# Side-Chain Substitutions in a Minibinder Against a Bursaphelenchus MSP Domain-Containing Protein

The starting design is a 92-residue minibinder that lays its β-sheet against an MSP domain-containing protein from Bursaphelenchus. All structures and binding effects described here, however plausible, are computed rather than measured.

Target sequence: MPPKAPTQEKLVPLIDVSPKSQKVAAAGGSFQLQLTSIADKPAAIRIKTSNNEFYRVKPVYQVIKPKEKKTLDVVRIPGPASKDKIIVQSMETREDEEPQDPFKAGCLPIEIHIEITAA

Starting design: QEEELEEEIERFIEENLPEIRELAEEVLKAGEDAEYYPMLRAEKGDVRLYAVLKKEDGKVRINILAKDKKSGVSRTAYYVYEDGKLKLIKLE

Computed backbone of the complex, before any changes:
Amino acid sequence: MPPKAPTQEKLVPLIDVSPKSQKVAAAGGSFQLQLTSIADKPAAIRIKTSNNEFYRVKPVYQVIKPKEKKTLDVVRIPGPASKDKIIVQSMETREDEEPQDPFKAGCLPIEIHIEITAA
Amino acid sequence: QEEELEEEIERFIEENLPEIRELAEEVLKAGEDAEYYPMLRAEKGDVRLYAVLKKEDGKVRINILAKDKKSGVSRTAYYVYEDGKLKLIKLE
Repeated sequence: MPPKAPTQEKLVPLIDVSPKSQKVAAAGGSFQLQLTSIADKPAAIRIKTSNNEFYRVKPVYQVIKPKEKKTLDVVRIPGPASKDKIIVQSMETREDEEPQDPFKAGCLPIEIHIEITAA
Repeated sequence: QEEELEEEIERFIEENLPEIRELAEEVLKAGEDAEYYPMLRAEKGDVRLYAVLKKEDGKVRINILAKDKKSGVSRTAYYVYEDGKLKLIKLE
């Protein structure tokens, strides 16, 4: 089967994430981020943090279809006060792709950084 | 099943070598400020393939992931592009 035409990953926003900044108790807490589709194509999402020791996120991978809104649950593990980031990576995907596969292959995603103040 | 995925990766390269070379030459010519990595997608039966070309340390690297959609088993082959040929570096 012939390959499809090459896909060039342009840095065009696919989703919006809110809020852009969040406070949480350094001693522990939780919050949600809202991910909203702003494109007419599905987006694969992968979440990274600048401080993996003190955050747990659910889900780490997901797909957001056009016109969808999804939530991301974030839990702060007790630790010292810090300024951190939740990094929301996105890239165009296809209806029948698993969201982790393009990231596993090494594609360059678009990043949205959410500033976290743990105090 | 893993041997089949490796065979599918080799078959993909053989079938698409001219296009892969063209893309690799484009990546090689791109400056250090390239903001994208070309990707090819292919599917054969239950096997899905992703090929990503990127420039690392002045060389063109080609990563090819093959995944069986039913079992979820995957293999990733890592190549360096040199003189029109792909040299396998690692297989995972």

Residues belong to the binder unless marked as the target's. On strand 1, Y36 rests against target Q8 and E9, and R41 forms a salt bridge with target E97. Across the sheet, R48 pairs with target D96 and K67 with target D101, while Y50, V52 and L65 cover the region around a short target helix. Each design modifies, and is compared with, the best so far, termed the working design.

## 1. L28H

L28, on helix 1, makes no lasting target contact. The predicted effect of L28H is probably negligible. Histidine also stays clear of the target, which plausibly explains this, and the starting design is retained.

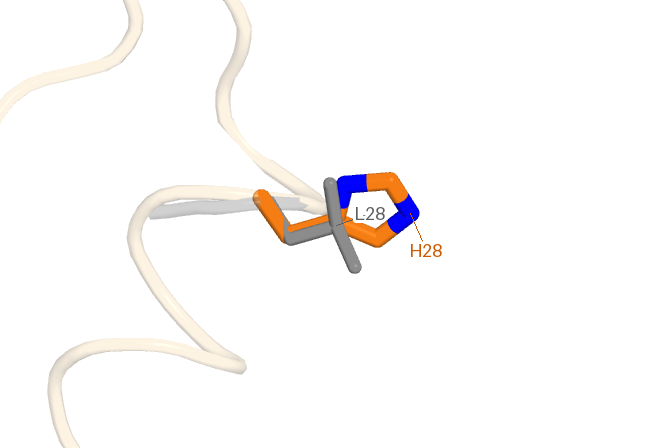
L28H, with the old side chain gray and the new one orange; target residues, blue elsewhere, are too distant to be drawn. Here and below, any dashes link polar atoms that lie close in one sampled model; the text goes by what most predictions agree on, which may be fewer bonds.

## 2. Y36H+R41K

On strand 1, Y36 touches target Q8 and E9, while R41 lies against target R94 and pairs with target E97. Predicted binding after Y36H+R41K is worse than that of the working design. No reliable pose emerges, so contacts cannot apportion the loss, and both substitutions are discarded.

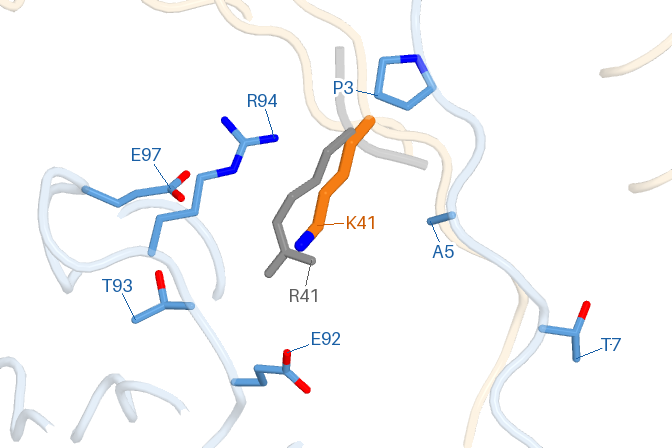
R41K beside target residues including R94 and E97.

## 3. E19V+R41H

E19, on helix 1, grazes target P3 and K4, and R41 bridges to target E97. With E19V+R41H, computed affinity falls, and neither is kept. The binder cannot be placed with confidence. A short, mostly neutral histidine may be unable to maintain the salt bridge, although valine could also contribute.

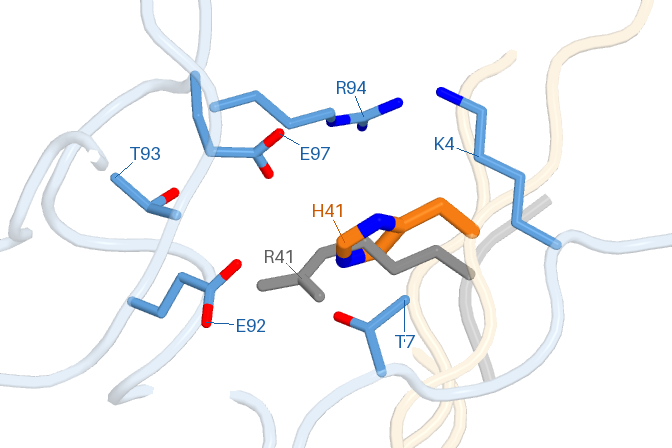
R41H near target E92, R94 and E97.

## 4. Y36F+P38F+A42I

Along strand 1, Y36 contacts target Q8 and E9, P38 brushes target T7, and A42 meets target P3. After Y36F+P38F+A42I, the binder is expected to show a large gain in affinity, and it becomes the working design.

F36 now lies against target Q8 and K10, and F38 against target Q8, while I42 has no persistent partner. New backbone hydrogen bonds join E35 to target L11 and Y37 to target E9, although V52 leaves target G106 and S74 loses its bond to target K104. Proline lacks an amide hydrogen and distorts strands, so its removal may help strand 1 pair with the target's strand. No substitution is tested alone, however.

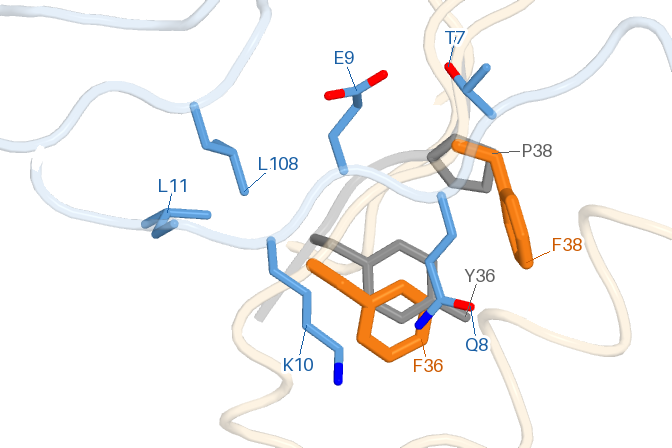
Y36F and P38F alongside target T7 to L11.

## 5. R41K

R41 still sits against target R94 and pairs with target E97. In the model, R41K appears strongly unfavorable to binding, and arginine stays. No dependable pose is found. This single substitution indicates that positive charge is insufficient; arginine's longer reach and flat, hydrogen-bonding guanidinium group probably matter.

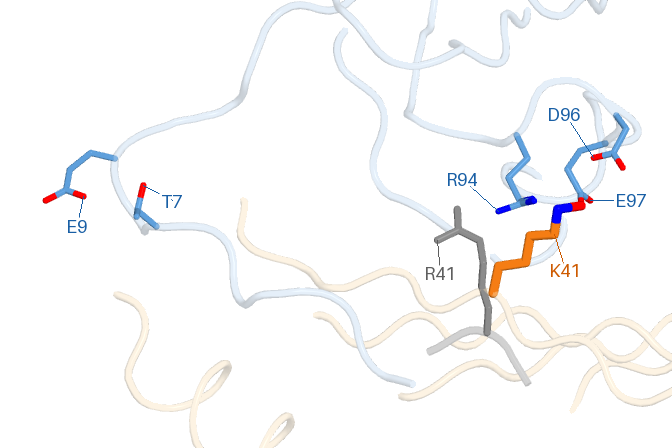
R41K with target R94, D96 and E97.

## 6. Y50L+V52A

On strand 2, Y50 covers target E97 and D101, and V52 covers target A105 and C107. The prediction for Y50L+V52A is a probable large loss of affinity, so the pair is rejected. L50 keeps both neighbors, but A52 scarcely reaches its own. R48 gains a salt bridge to target E97, yet backbone bonds to target T7 and L11 disappear. Smaller side chains may underfill the interface and disturb the strand pairing.

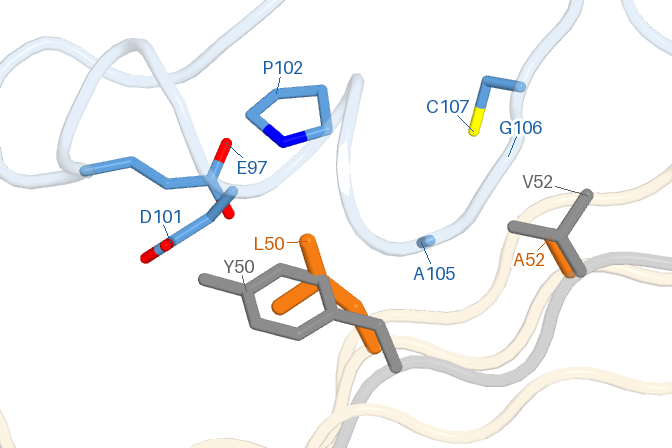
Y50L and V52A facing target E97, D101, A105 and C107.

## 7. M39I+L40I

On strand 1, M39 bonds through its backbone to target T7 and touches target C107, while L40 meets target P6. Modelled binding after M39I+L40I is better, and both are carried forward. I39 keeps its backbone pairing with target T7 and trades target C107 for target E9, while I40 remains on target P6. E35 also settles against target L11, and Y50 against target A105. β-Branched residues favor extended conformations, so the pair may steady the strand.

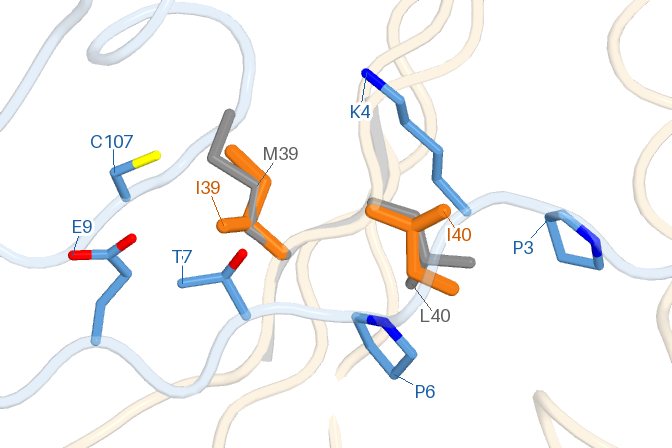
M39I and L40I near target P6, T7, E9 and C107.

## 8. F36Y+I39N+L65Y

F36 contacts target Q8 and K10, I39 contacts target T7 and E9, and L65, on strand 3, covers target D101, K104 and A105. With F36Y+I39N+L65Y, predicted affinity falls sharply, and the design is set aside.

The binder shifts: Y36 retains only target Q8, N39 moves to target C107, and backbone bonds to target T7, E9 and L11 are lost. Y65 gains a hydrogen bond to target D101 and E43 a salt bridge to target R94, but these apparently cannot replace the strand pairing.

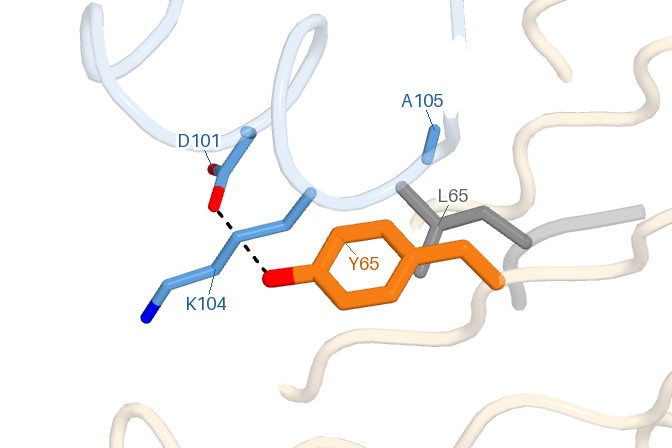
L65Y against target D101, K104 and A105.

## 9. E19D

E19 now reaches from helix 1 to target P6. After E19D, the binder is expected to match the working design in affinity, and glutamate is retained. The shorter aspartate loses steady contact, suggesting that this interaction contributes little.

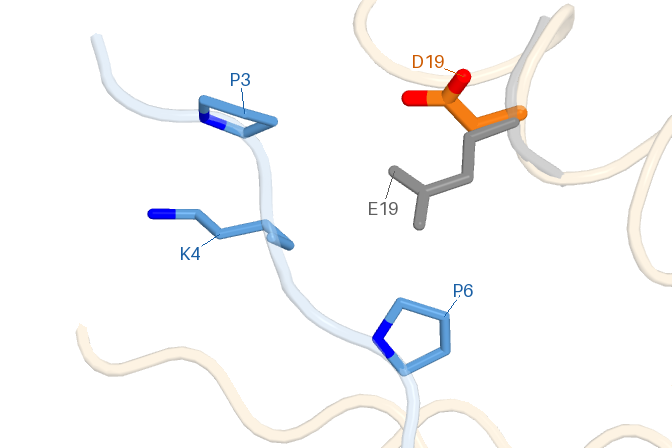
E19D near target P3, K4 and P6.

## 10. S74E

In the current working design, S74 on strand 4 again hydrogen-bonds to target K104. S74E seems inconsequential for predicted binding and is not adopted. E74 forms a salt bridge with that lysine but approaches the like-charged target D101, and contacts elsewhere lapse, including the bond from N63 to target A105. Gains and costs may cancel.

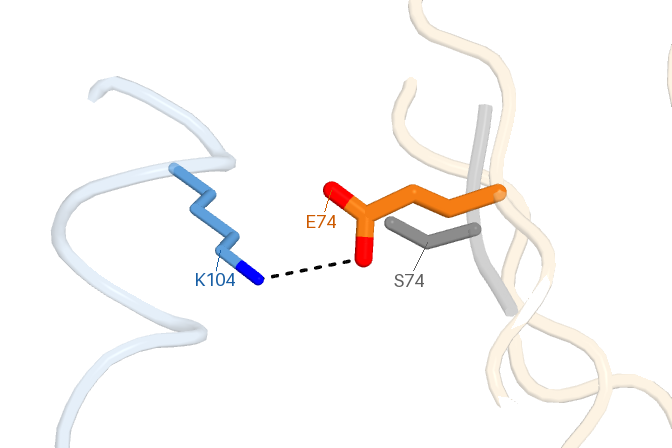
S74E beside target K104.

## 11. E35D

E35, in the loop before strand 1, leans on target L11 and pairs with its backbone. The computed verdict on E35D is probably no real difference, so E35 remains. Aspartate gives up the packing but preserves the backbone bond, which is likely the more important interaction.

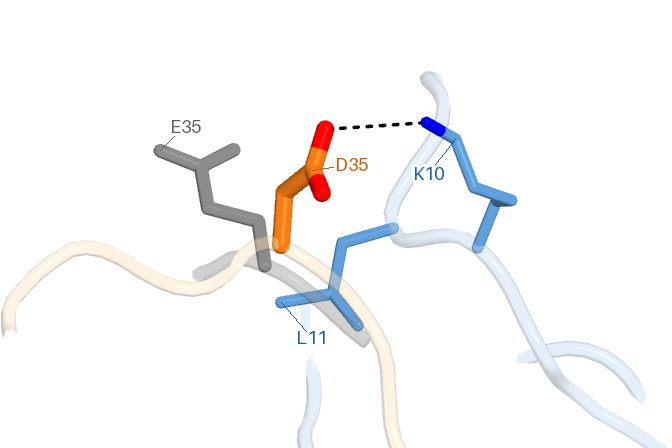
E35D with target K10 and L11.

## 12. F38L+K54D+Y78M

F38 touches target Q8, and Y78 on strand 4 skims target K104. K54, on strand 2, bonds to the backbone of target G106 and lies along target L108. Predicted binding after F38L+K54D+Y78M is far worse, and all are discarded.

L38 and D54 keep their packing partners, but M78 has none, and the bonds from position 54 to target G106 and from N63 to target A105 vanish. Aspartate cannot donate a hydrogen bond as lysine does, which offers one possible cause among the three changes.

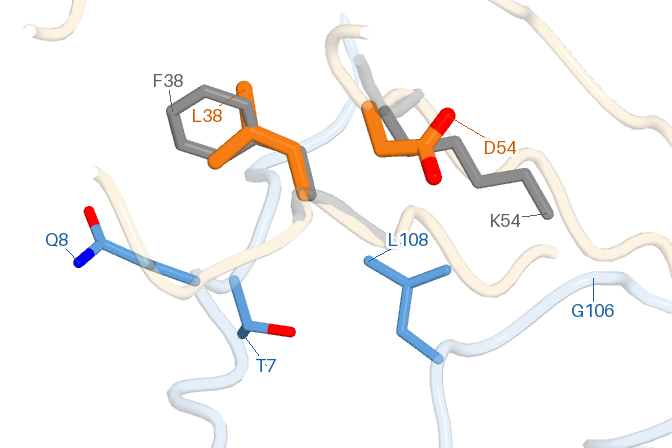
F38L and K54D with target T7, Q8, G106 and L108.

## 13. E19Y+R48M

E19 touches target P6, while R48 on strand 2 holds target D96 by a salt bridge and a bond to its backbone. With E19Y+R48M, modelled affinity drops steeply, and the working design stands. No trustworthy pose results. Methionine can make neither of arginine's polar interactions, a likely cost, although the bulk of Y19 may also interfere.

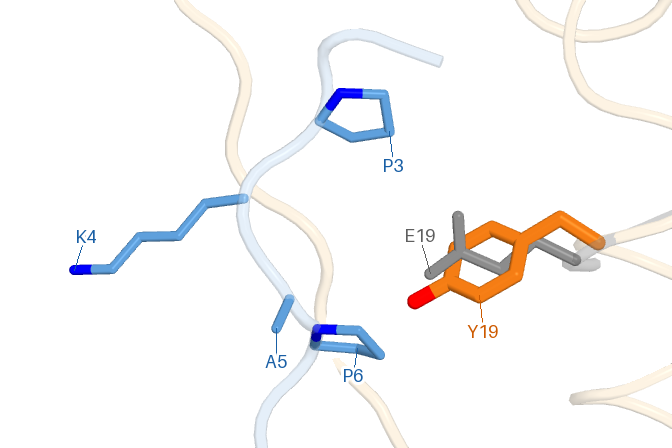
E19Y beside target P3 to P6.

## 14. F36Y+F38A+G84D

F36 and F38 both contact target Q8, with F36 also reaching target K10; the loop residue G84 has no stable partner. After F36Y+F38A+G84D, a large loss of affinity is expected, and none is retained. The pose is too uncertain to supply an explanation. Losing the ring at position 38 may matter, as may the hydroxyl at position 36, shared with design 8.

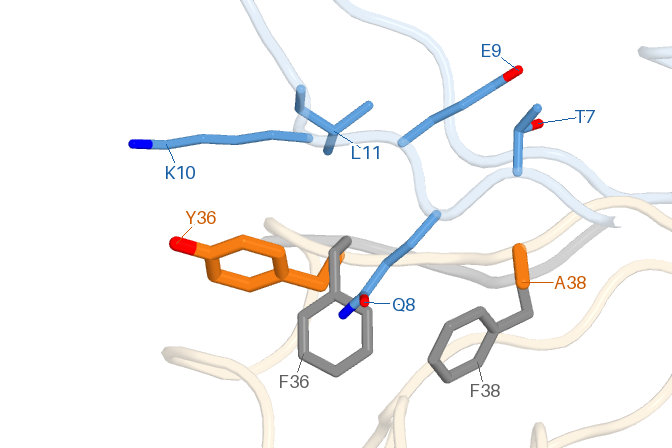
F36Y and F38A along target T7 to L11.

## 15. T76I

T76, on strand 4, makes only glancing contact with target K104. T76I appears favorable to predicted binding and enters the working design. Isoleucine rests on target A105. It preserves threonine's β-branching while adding nonpolar surface, which probably suits the alanine methyl group.

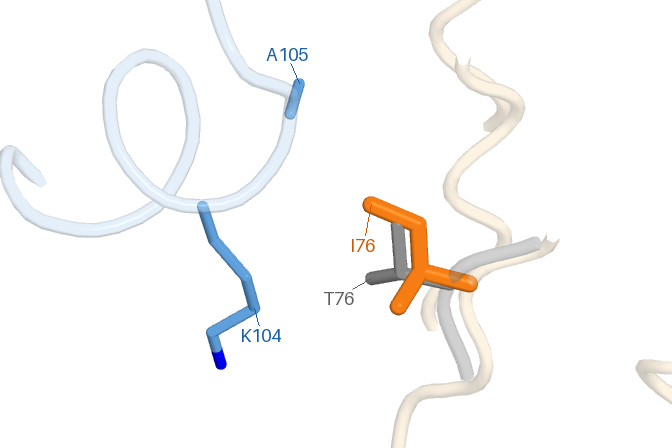
T76I facing target K104 and A105.

## 16. E22R+E35N+D46N

E35 pairs with the backbone of target L11, whereas E22 on helix 1 and D46 in a loop lack steady contacts. The prediction for E22R+E35N+D46N is a probable loss of affinity, so the set is dropped. N35 touches target L11 without the backbone bond, F36 leaves target K10, and R22 and N46 remain unengaged. The strand pairing may fray at its end, though the altered net charge could also contribute.

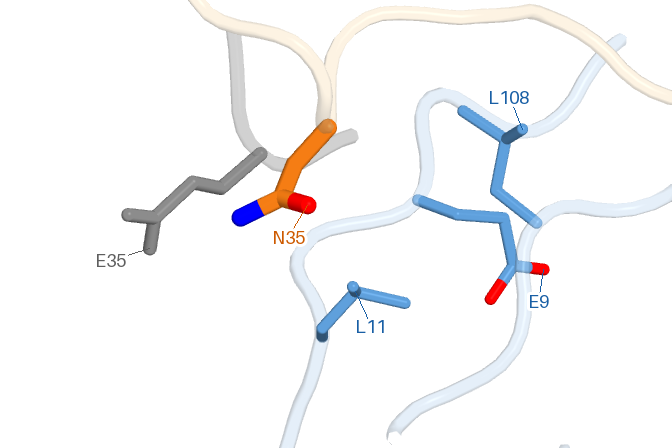
E35N near target E9, L11 and L108.

## 17. E35A+V52L

E35 bonds to the backbone of target L11, and V52 fits against target A105 and C107. Computed binding after E35A+V52L is far worse, and the pair is rejected. No pose is reliable enough to interpret. Together with design 6, this suggests that position 52 prefers valine's size, but neither design isolates that position.

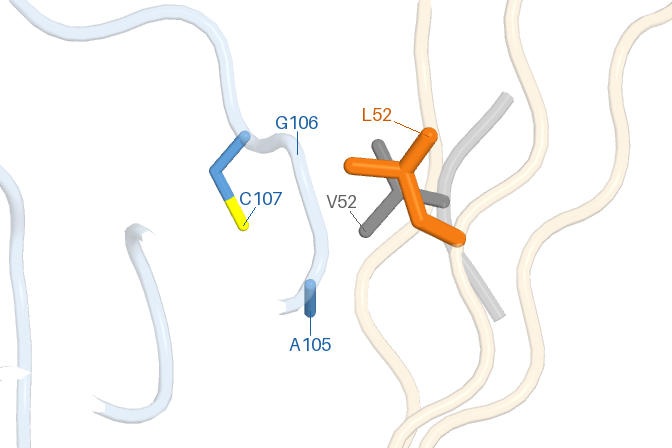
V52L opposite target A105, G106 and C107.

## The final design and what the target favors

The best design is design 15, carrying Y36F+P38F+M39I+L40I+A42I+T76I. It has a confidently modelled interface and is predicted to bind far better than the starting design.

Final design: QEEELEEEIERFIEENLPEIRELAEEVLKAGEDAEFYFIIRIEKGDVRLYAVLKKEDGKVRINILAKDKKSGVSRIAYYVYEDGKLKLIKLE

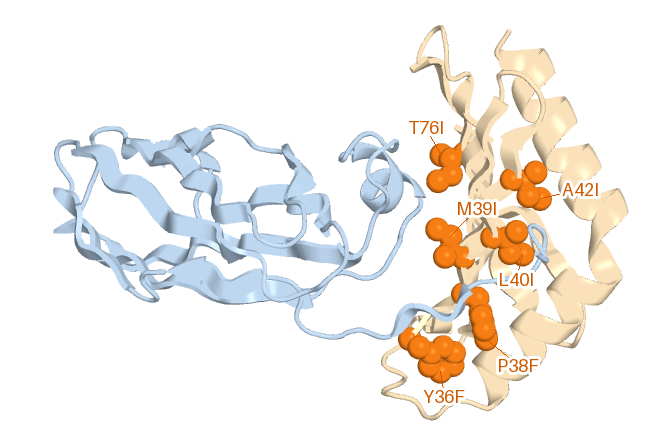
The final complex, with the target pale blue, the binder pale orange and side chains that differ from the start as orange spheres.

The predictions favor an edge strand whose backbone, at positions 35, 37 and 39, pairs with target L11, E9 and T7. The best combination has aromatic residues at 36 to 38 and isoleucines at 39 and 40, with glutamate or aspartate tolerated at 35.

Around the acidic target residues, they favor arginine at 41 for target E97 and, less certainly, arginine at 48 for target D96 and tyrosine at 50 over target E97 and D101. Near target A105, they favor nonpolar side chains, namely V52, L65 and I76, with K54 and N63 bonding to the adjacent target backbone.

They disfavor lysine at 41 and, on evidence from combined substitutions, proline or small residues at 38, resizing V52, and removing the hydrogen-bond donors at 48 and 54. An added salt bridge does not by itself improve predicted binding, particularly beside a like charge or where the strand pairing is lost.